# Reading the interface between a minibinder and a DUF35 protein

The starting design is a helical minibinder of 72 residues, modelled against a DUF35 domain-containing protein from a Candidatus Bathyarchaeota archaeon. Every structure and every shift in binding described here is computed, not measured.

Target sequence: MSEYLVSKFWEGVNNEELNGCECTSCGKLMLPARIICPSCGSRDLTDKGYKGTGTVKTKTKIHVPLPRFQSISPHGVGIIDLDEGVSISGLLLDDPEIGDRVKAVYLEDGEKKLLAFKPT

Starting binder sequence: GVRDVFREIAKRRMSDEEIVIAEAMLQVAEEMADKDLSKDEYAELATTALVVLSENVTDEDVDELEDAVRNQ

Computed backbone of the complex, before any changes:
């Protein structure tokens, strides 16, 4: 049985939202959303929208361009510590350094969006 | 291991350039896990590395990856 809700993540991104959940029993934050809290086993989970602002925790450079976004080619990938206290892997635009402030952006990708992070 | 399972999922869901990018994200998460992350934190980062580039990744793919993390 799946414990993750990947479709909810993409519905969020396509609506320019960064959506996960929070366990009301223990306070654990999750991204993507889950149906059972991995920390305490509770099913008492509530929707949590994340602002998308955060800090670059670590990064590495990409040497392969994305064909759909050649004019904005991401400079790297990294781990972003969101201000709410959850972390996410993500595309990095404009070559931020470790410790830099970034925010989520939602790039056009045909009929859908692509999540990335850029310096604020 | 986890890398092999991740790679198999990526190959069936993603283009070649998406795979390279997703594997770079996984490598960053692996380097963090060696120093600083719980298994649960590593699983979450590996999951977003799998999910953020392609809507084709399924909940079942993510379950498969998480099982690999738990069993390492």
């Amino acid at each position: 049985m799946s414990e993750y809700l990947v479709s909810k993540f993409w519905e969020g991104v396509n609506n320019e939202e960064l959506n996960g959940c929070e366990c009301t029993s223990c306070g654990k934050l999750m991204l993507p959303a889950r149906i059972i809290c991995p920390s305490c086993g509770s099913r008492d989970l509530t929707d949590k929208g994340y602002k998308g602002t955060g800090t670059v925790k670590t990064k590495t450079k990409i040497h392969v361009p994305l064909p759909r976004f050649q004019s904005i080619s991401p400079h790297g990938v990294g781990i972003i510590d969101l201000d709410e206290g959850v972390s996410i892997s993500g595309l990095l635009l404009d070559d931020p350094e470790i410790g830099d402030r970034v925010k989520a952006v939602y790039l056009e990708d045909g009929e859908k969006k692509l999540l990335a992070f850029k310096p604020t | 291991g986890v890398r092999d399972v991740f790679r198999e999922i990526a190959k069936r869901r993603m283009s070649d350039e998406e795979i390279v990018i997703a594997e770079a994200m996984l490598q960053v998460a692996e380097e963090m896990a060696d120093k600083d992350l719980s298994k649960d934190e590593y699983a979450e980062l590996a999951t977003t590395a799998l999910v953020v580039l392609s809507e084709n990744v399924t909940d079942e793919d993510v379950d498969e990856l998480e099982d690999a993390v738990r069993n390492q």

The binder's helix 2 lies across the target's strands and an adjoining loop, making contact through residues such as I21, M25, V28 and M32. Helix 3 runs beside target S87 to S89 and reaches target F9 and W10. The following loop and helix 4 meet the target's N-terminal segment.

Each variant is made from, and compared with, the best design so far, called the reference. Changes are always in the binder, and target residues are marked as such.

## The target's N-terminal region

Q: Could D36→G, T47→V and D63→R boost binding to the target?

A: No, predicted binding stays about level. Position 36 has no steady contact either way, and V47 rests on target Y4 and P32 as threonine did. R63 gives up hydrogen bonds to the backbone of target S2 and E3 and lies against target M1 and S2, so those bonds seem dispensable.

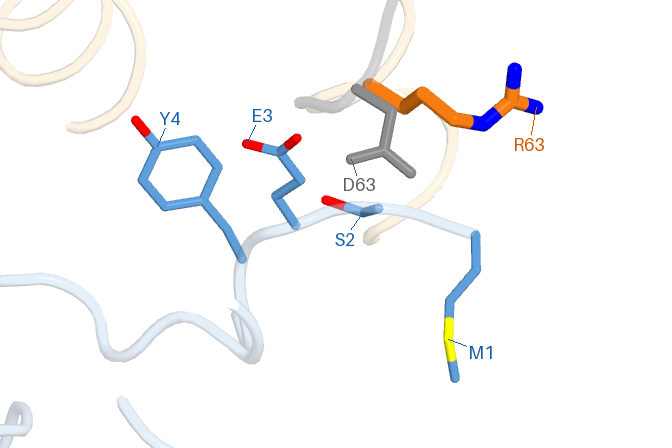
D63→R beside target M1, S2, E3 and Y4, with the old side chain gray, the new one orange and target residues blue. Only one of the repeated predictions is pictured each time, with dashes for its possible hydrogen bonds; the text counts only contacts that most of the models share.

Q: Do A24→I, E55→K and D59→L improve or worsen binding?

A: They are predicted to worsen it greatly. I24 gains contact with target V77, but K55 loses contact with target K112 and a hydrogen bond to target N14. D59 sat against target S2, Y4, L5 and V6 and bonded to the V6 backbone. Leucine cannot accept that bond and touches only target S2, a plausible source of the loss.

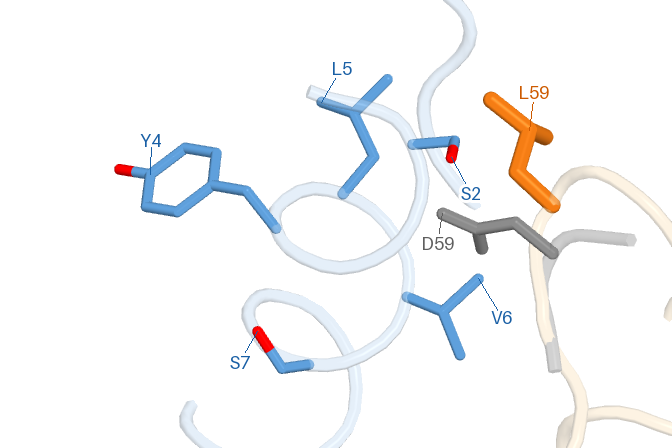
D59→L beside target S2 and Y4 to S7.

Q: Does the variant with V20→A, E44→K, T58→P and D59→Y retain less affinity than the reference?

A: Yes, far less is predicted. A20 no longer reaches target V64, and K44 exchanges a salt bridge with target K28 for a bond to the target S87 backbone. Neither P58 nor Y59 makes steady contact, so the loop's hold on the target's N-terminus is gone.

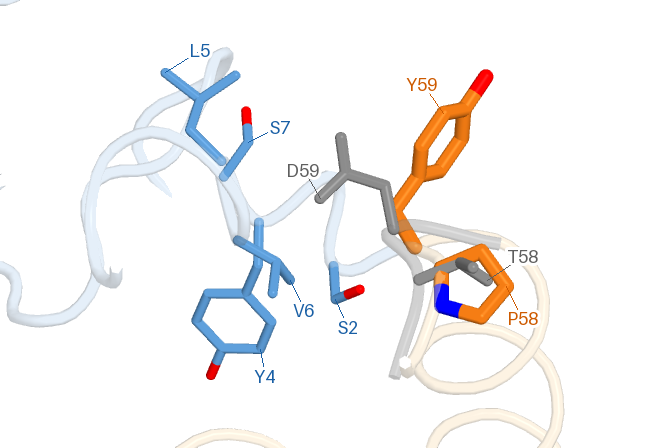
D59→Y and T58→P near target S2 and Y4 to S7.

Q: Could E17→A, T48→V, E55→M and D59→N strengthen binding?

A: No, it is expected to fall sharply. A17 still touches target L66, and M55 keeps target W10 and K112 but not N14. V48 lacks the hydroxyl of threonine and loses both hydrogen bonds to target S89. Even the similarly sized N59 keeps only target S2, suggesting that aspartate's charge matters at this helix start, where backbone NH groups are exposed.

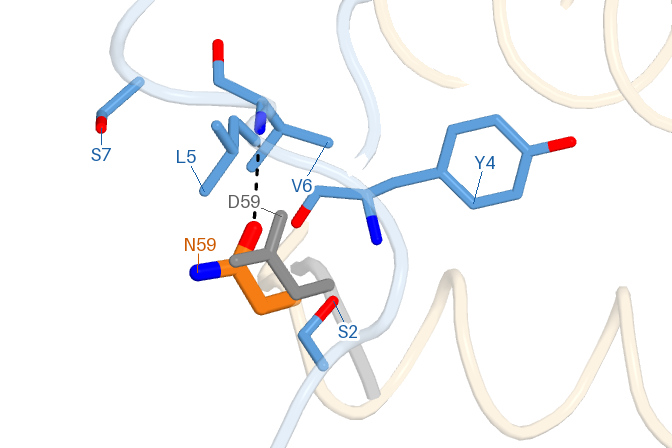
D59→N beside target S2 and Y4 to S7.

## Helices 2 and 3 across the target's strands

Q: Can you tell whether E17→G, I21→L, T47→V and E55→P help or hurt binding?

A: Neither; the prediction looks neutral. G17 lets go of target L66, while L21 preserves the nonpolar contacts with target I62 and L66, and V47 again matches threonine. P55 stays on target W10 and K112 without bonding to N14, so that bond appears unnecessary.

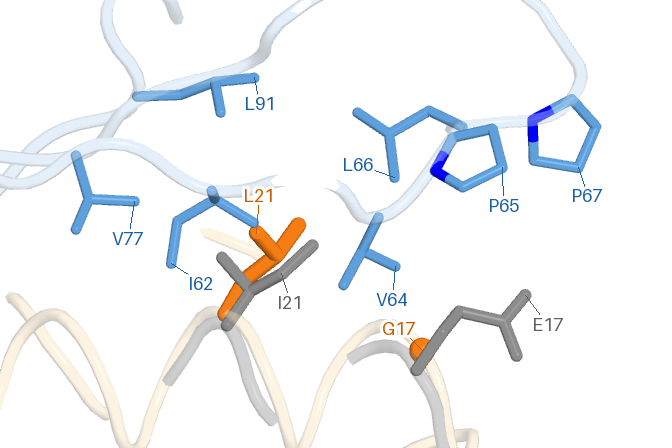
I21→L and E17→G near target I62, V64 and L66.

Q: With I21→F, T47→V and D63→L, does the binder hold less affinity than the reference?

A: No, the computed affinity is about the same. F21 keeps target I62 and L66 and extends to target V77 and L91, showing room for a ring in this nonpolar patch. V47 keeps its partners, and L63 trades hydrogen bonds for contact with target E3 and Y4. The wider reach brings no net gain.

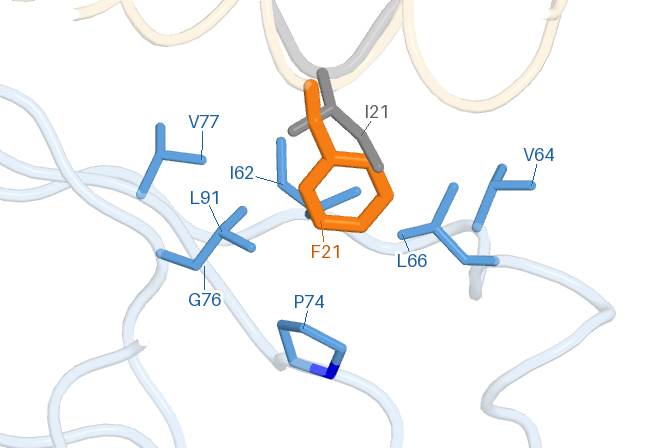
I21→F among target I62, L66, V77 and L91.

Q: Could V28→H, V51→Y, S54→M and E55→T tighten binding?

A: No, the model predicts much weaker binding. H28 adds a hydrogen bond to target T58 and contact with target K59. Y51 adds target P32, M54 bonds to the target W10 backbone, and T55 loses the target N14 bond. Meanwhile binder I21, M25 and M32 each lose a partner, so the larger side chains may unseat helix 2.

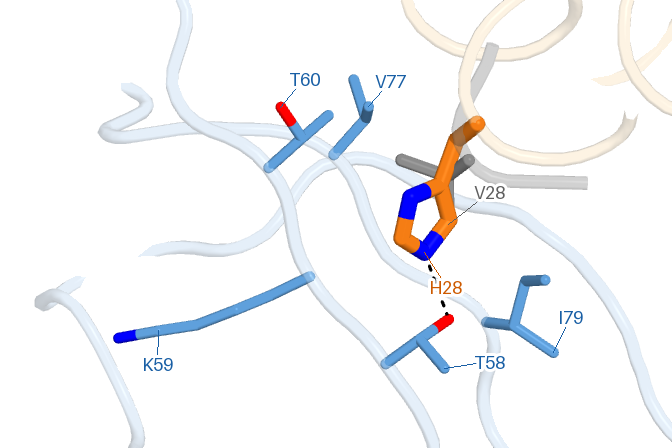
V28→H beside target T58, K59, T60 and I79.

Q: Is binding better or worse with I21→R, E55→D, D63→E and E66→K?

A: Far worse, by prediction. R21 brings charge into the nonpolar patch, trading target L66 for L91. D55 forms a salt bridge with target K112, but E63 loses its backbone bonds and sits near the like charge of target E3. K66 pairs with that glutamate while facing positive target R34, its former partner. The new salt bridges apparently cannot offset these costs.

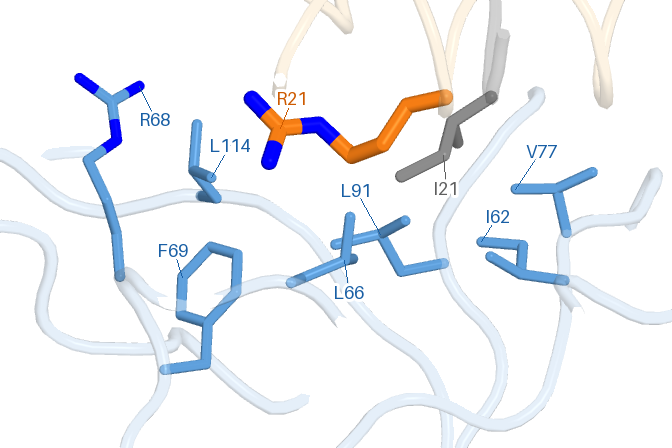
I21→R among target I62, L66, V77 and L91.

Q: Does the variant carrying L45→D, T48→I, L53→W and E55→K keep less affinity than the reference?

A: Yes, its modelled affinity is much lower. D45 keeps target I79 but loses target S87, I88 and the backbone bond to S89. I48 also loses its bonds to target S89, turning to target Y4 and P32. W53 adds target G90, and K55 drops the target N14 bond. Helix 3 leaving this strand is a likely cause.

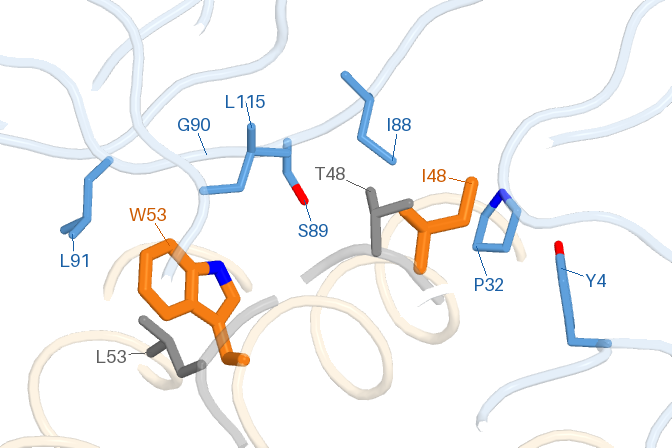
T48→I and L53→W near target Y4, P32, S89 and L91.

Q: Could V28→L, E44→Q, E55→P and V62→P boost binding?

A: Yes, binding is predicted to improve, and this variant becomes the reference. L28 keeps target T58, T60 and I79 and adds K59, V77 and G78, plausibly filling the strand surface better. Q44 replaces the salt bridge to target K28 with bonds to the backbone of target L31 and S87. P55 stays on target W10 and K112, and P62 adds target V6. Binder D59 also gains a bond to the target S7 backbone. No single change can be given the credit.

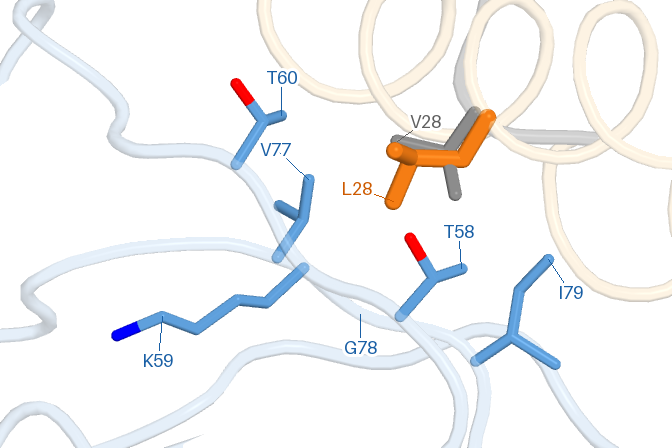
V28→L against target T58 to T60 and V77 to I79.

## Around the loop before helix 4

Q: Can you tell whether D40→I, A49→T and D59→W improve or worsen binding?

A: They worsen the prediction severely, leaving no reliable placement of the binder. In the reference, D40 touches target P38, A49 grazes target S89, and D59 bonds to the backbone of target V6 and S7. Tryptophan cannot reproduce that carboxylate grip, though the other changes may contribute.

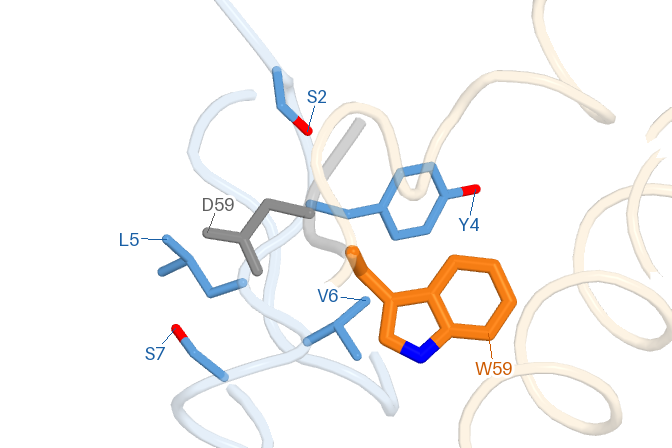
D59→W, laid onto the reference's pose, near target S2 and Y4 to S7.

Q: Do A24→V, D59→P and E60→L leave less affinity than the reference has?

A: Yes, far less is expected, and again no bound arrangement can be trusted. A24 only brushed target T60 and V77, and E60 lay against target S2. Proline at 59 has neither a carboxylate nor a backbone NH, so it presumably cannot sustain the bonds to the target's N-terminal segment.

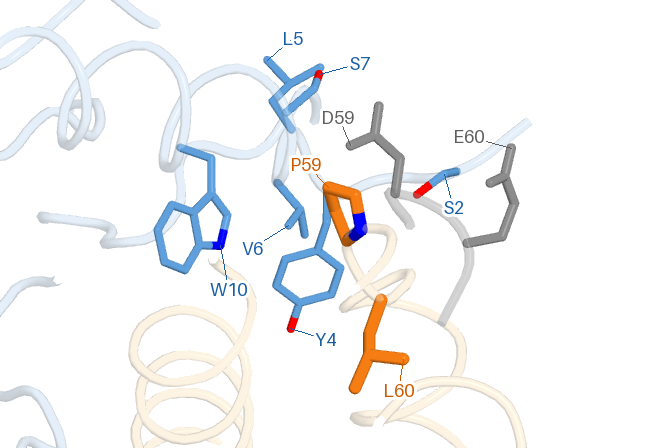
D59→P and E60→L, laid onto the reference's pose, near target S2, V6 and S7.

## Helix 2 and its neighbors

Q: Could I21→Y, P62→R, D63→L and D67→R raise affinity?

A: No, it is predicted to stay about where it was. Y21 leaves target L66 but keeps I62 and reaches P74, V77 and L91, another ring accommodated here. R62 swaps target Y4 for a bond to the target A33 backbone. L63 and R67 make no steady contact, again suggesting that position 63 contributes little.

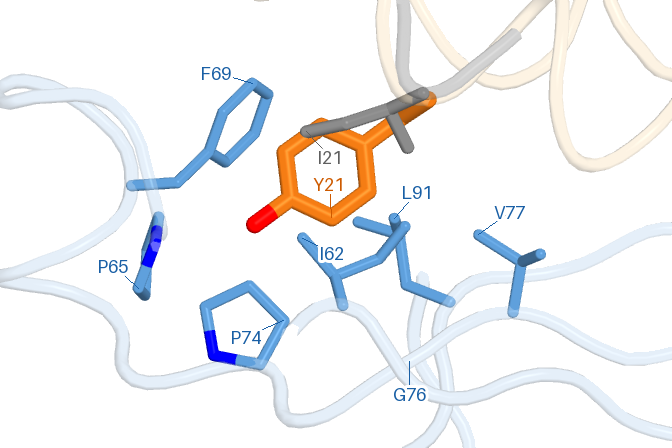
I21→Y among target I62, P74, V77 and L91.

Q: Do E17→G, M32→Q and D36→G improve binding or worsen it?

A: They are predicted to improve it, and all three are carried into the new reference. G17 merely grazes target V64, which glutamate touched, and position 36 remains free of contact. Q32 keeps target K57 and T58 but releases I79. A polar amide may suit those polar neighbors, but the contacts do not really explain the gain.

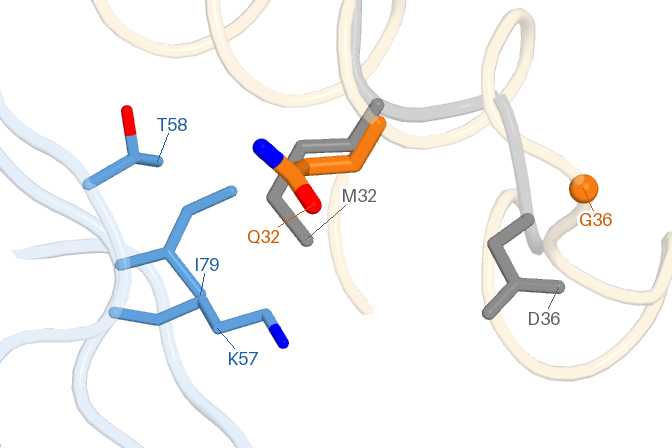
M32→Q and D36→G, with target K57, T58 and I79.

Q: Does the E18→F, M25→Y and S54→V variant retain less affinity than the reference?

A: Yes, much less in the prediction, which cannot settle on a bound position. E18 formed a salt bridge with target R68 that phenylalanine cannot make, and S54 bonded to the target W10 backbone. Flexible M25 fitted among target V77, S89, G90 and L91, where a rigid ring may be too bulky.

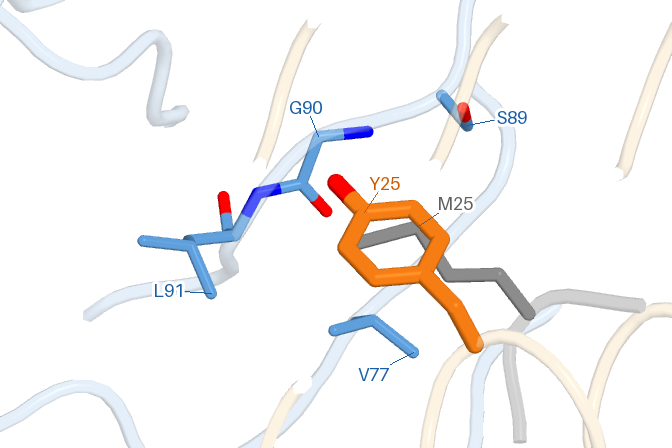
M25→Y with target V77, S89, G90 and L91.

Q: Could G17→I, V20→Y, V51→W and V52→Y boost binding?

A: No, a large drop is predicted. I17 reaches target L66 and P67, and Y20 moves from target V64 to I62 and H63. W51 spreads to target P32, while Y52 leaves target F9 and I88 for G90, L91 and L115. Binder L45 loses its bond to target S89 and binder M25 loses target L91, suggesting that the rings displace the central packing.

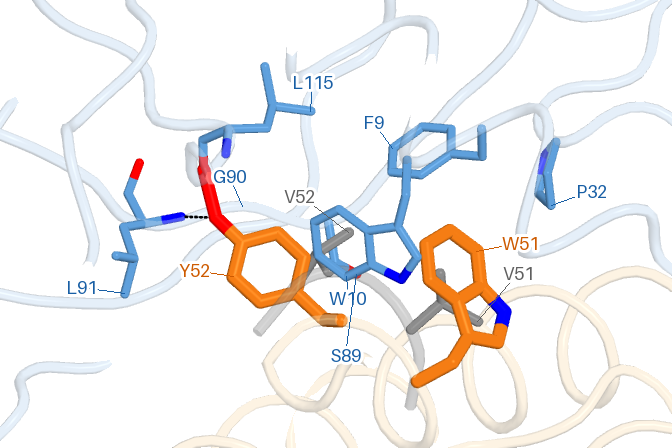
V52→Y and V51→W near target F9, W10, L91 and L115.

Q: Can you tell whether I21→P, T47→M, A49→L and T58→V help or hurt binding?

A: They are predicted to hurt it badly, with no dependable docking. I21 covered target I62, V64 and L66, and proline there may distort helix 2. T47 rested on target Y4 and P32, while A49 and T58 only skimmed target S89 and V6, respectively. Larger residues at 47 and 49 could also crowd the interface.

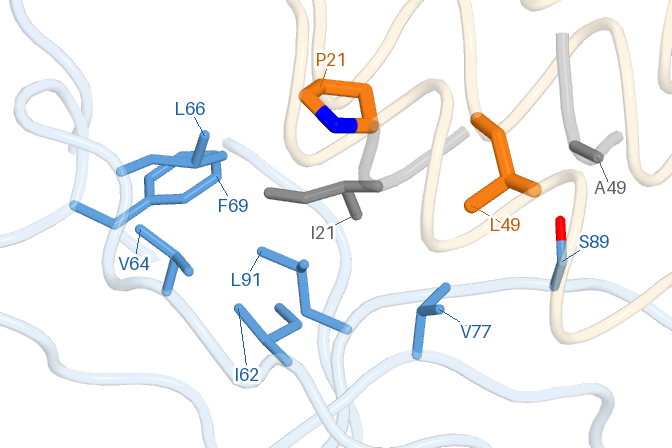
I21→P and A49→L near target I62, L66, S89 and L91.

Q: With I21→E, Q32→M, T47→V and D63→A, is less affinity retained?

A: Yes, predicted affinity is lower, though less drastically. E21 keeps target I62, touches V77 and bonds to H75, but loses V64 and L66. M32 regains target I79, V47 keeps its partners, and A63 loses contact. Charge at 21 and the return of methionine are both plausible costs.

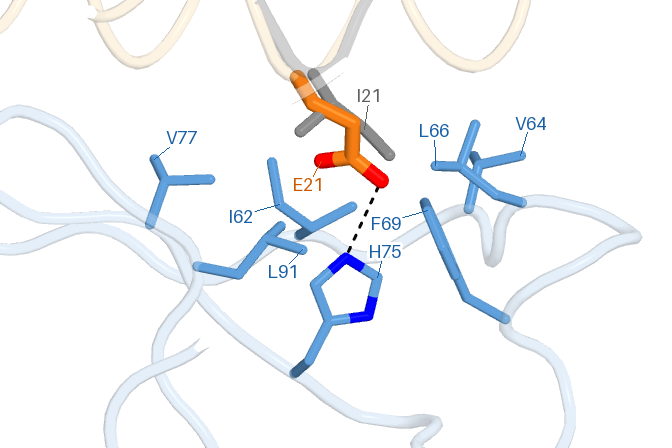
I21→E among target I62, L66, H75 and V77.

Q: Could L28→Q, A29→K and L53→F strengthen binding?

A: No, it is expected to weaken greatly. Q28 bonds to the target K59 backbone but abandons target T60 and V77 to I79. K29 gains a salt bridge with target D81, and F53 moves from target R68 and L91 to F69 and V77. Binder E18 also loses its salt bridge. The polar gains seem a poor exchange for leucine's broad packing.

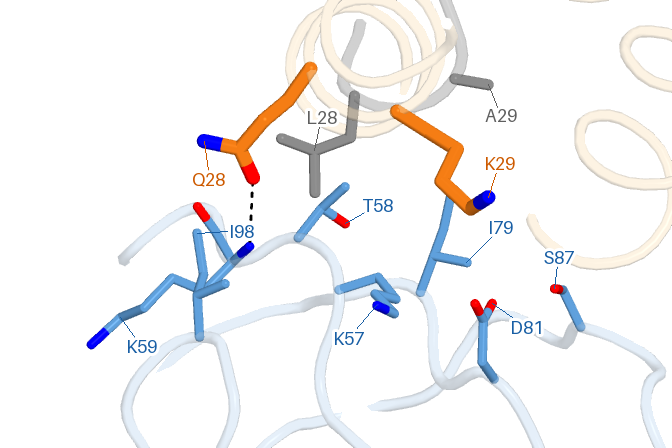
L28→Q and A29→K near target T58, K59, I79 and D81.

## What this target wants

The best design carries E17→G, V28→L, M32→Q, D36→G, E44→Q, E55→P and V62→P. It is predicted to bind better than the start, with a confidently modelled interface.

Final binder sequence: GVRDVFREIAKRRMSDGEIVIAEAMLQLAEEQADKGLSKDEYAQLATTALVVLSPNVTDEDPDELEDAVRNQ

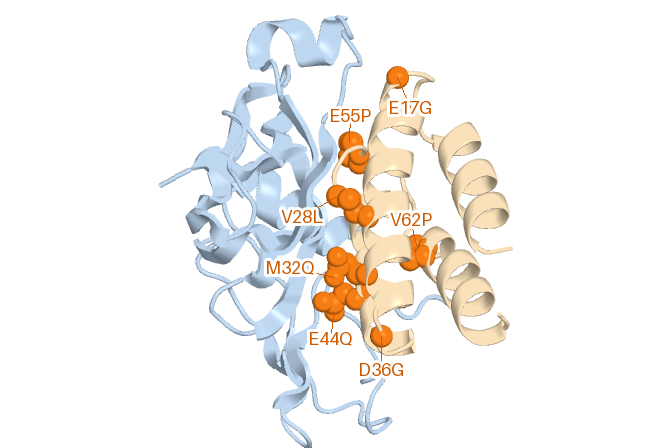
The final complex, with the target pale blue, the binder pale orange and side chains that differ from the start as orange spheres.

Because changes always came in groups, the preferences at single positions are inferences. The predictions most consistently favor aspartate at binder position 59, bonded to the backbone of target V6 and S7. Every variant replacing it fared far worse, even with asparagine.

On helix 2, they favor leucine at 28 across the target's strands, methionine at 25 beside target G90 and L91, and glutamate at 18 facing target R68. Position 21 accepts an uncharged aliphatic or aromatic side chain against target I62, and glutamine suits the edge at 32. On helix 3, they favor L45 and the hydroxyl of T48 along target I88 and S89, with compact valines at 51 and 52 against target F9. Binder positions 17, 36 and 63 appear forgiving, 47 accepts threonine or valine, and 55 accepts proline.

The predictions argue against charge or proline at 21, polar residues at 28, nonpolar replacements at 48, and large rings at 25, 51 or 52. New contacts and salt bridges seem not to help when they disturb the central packing.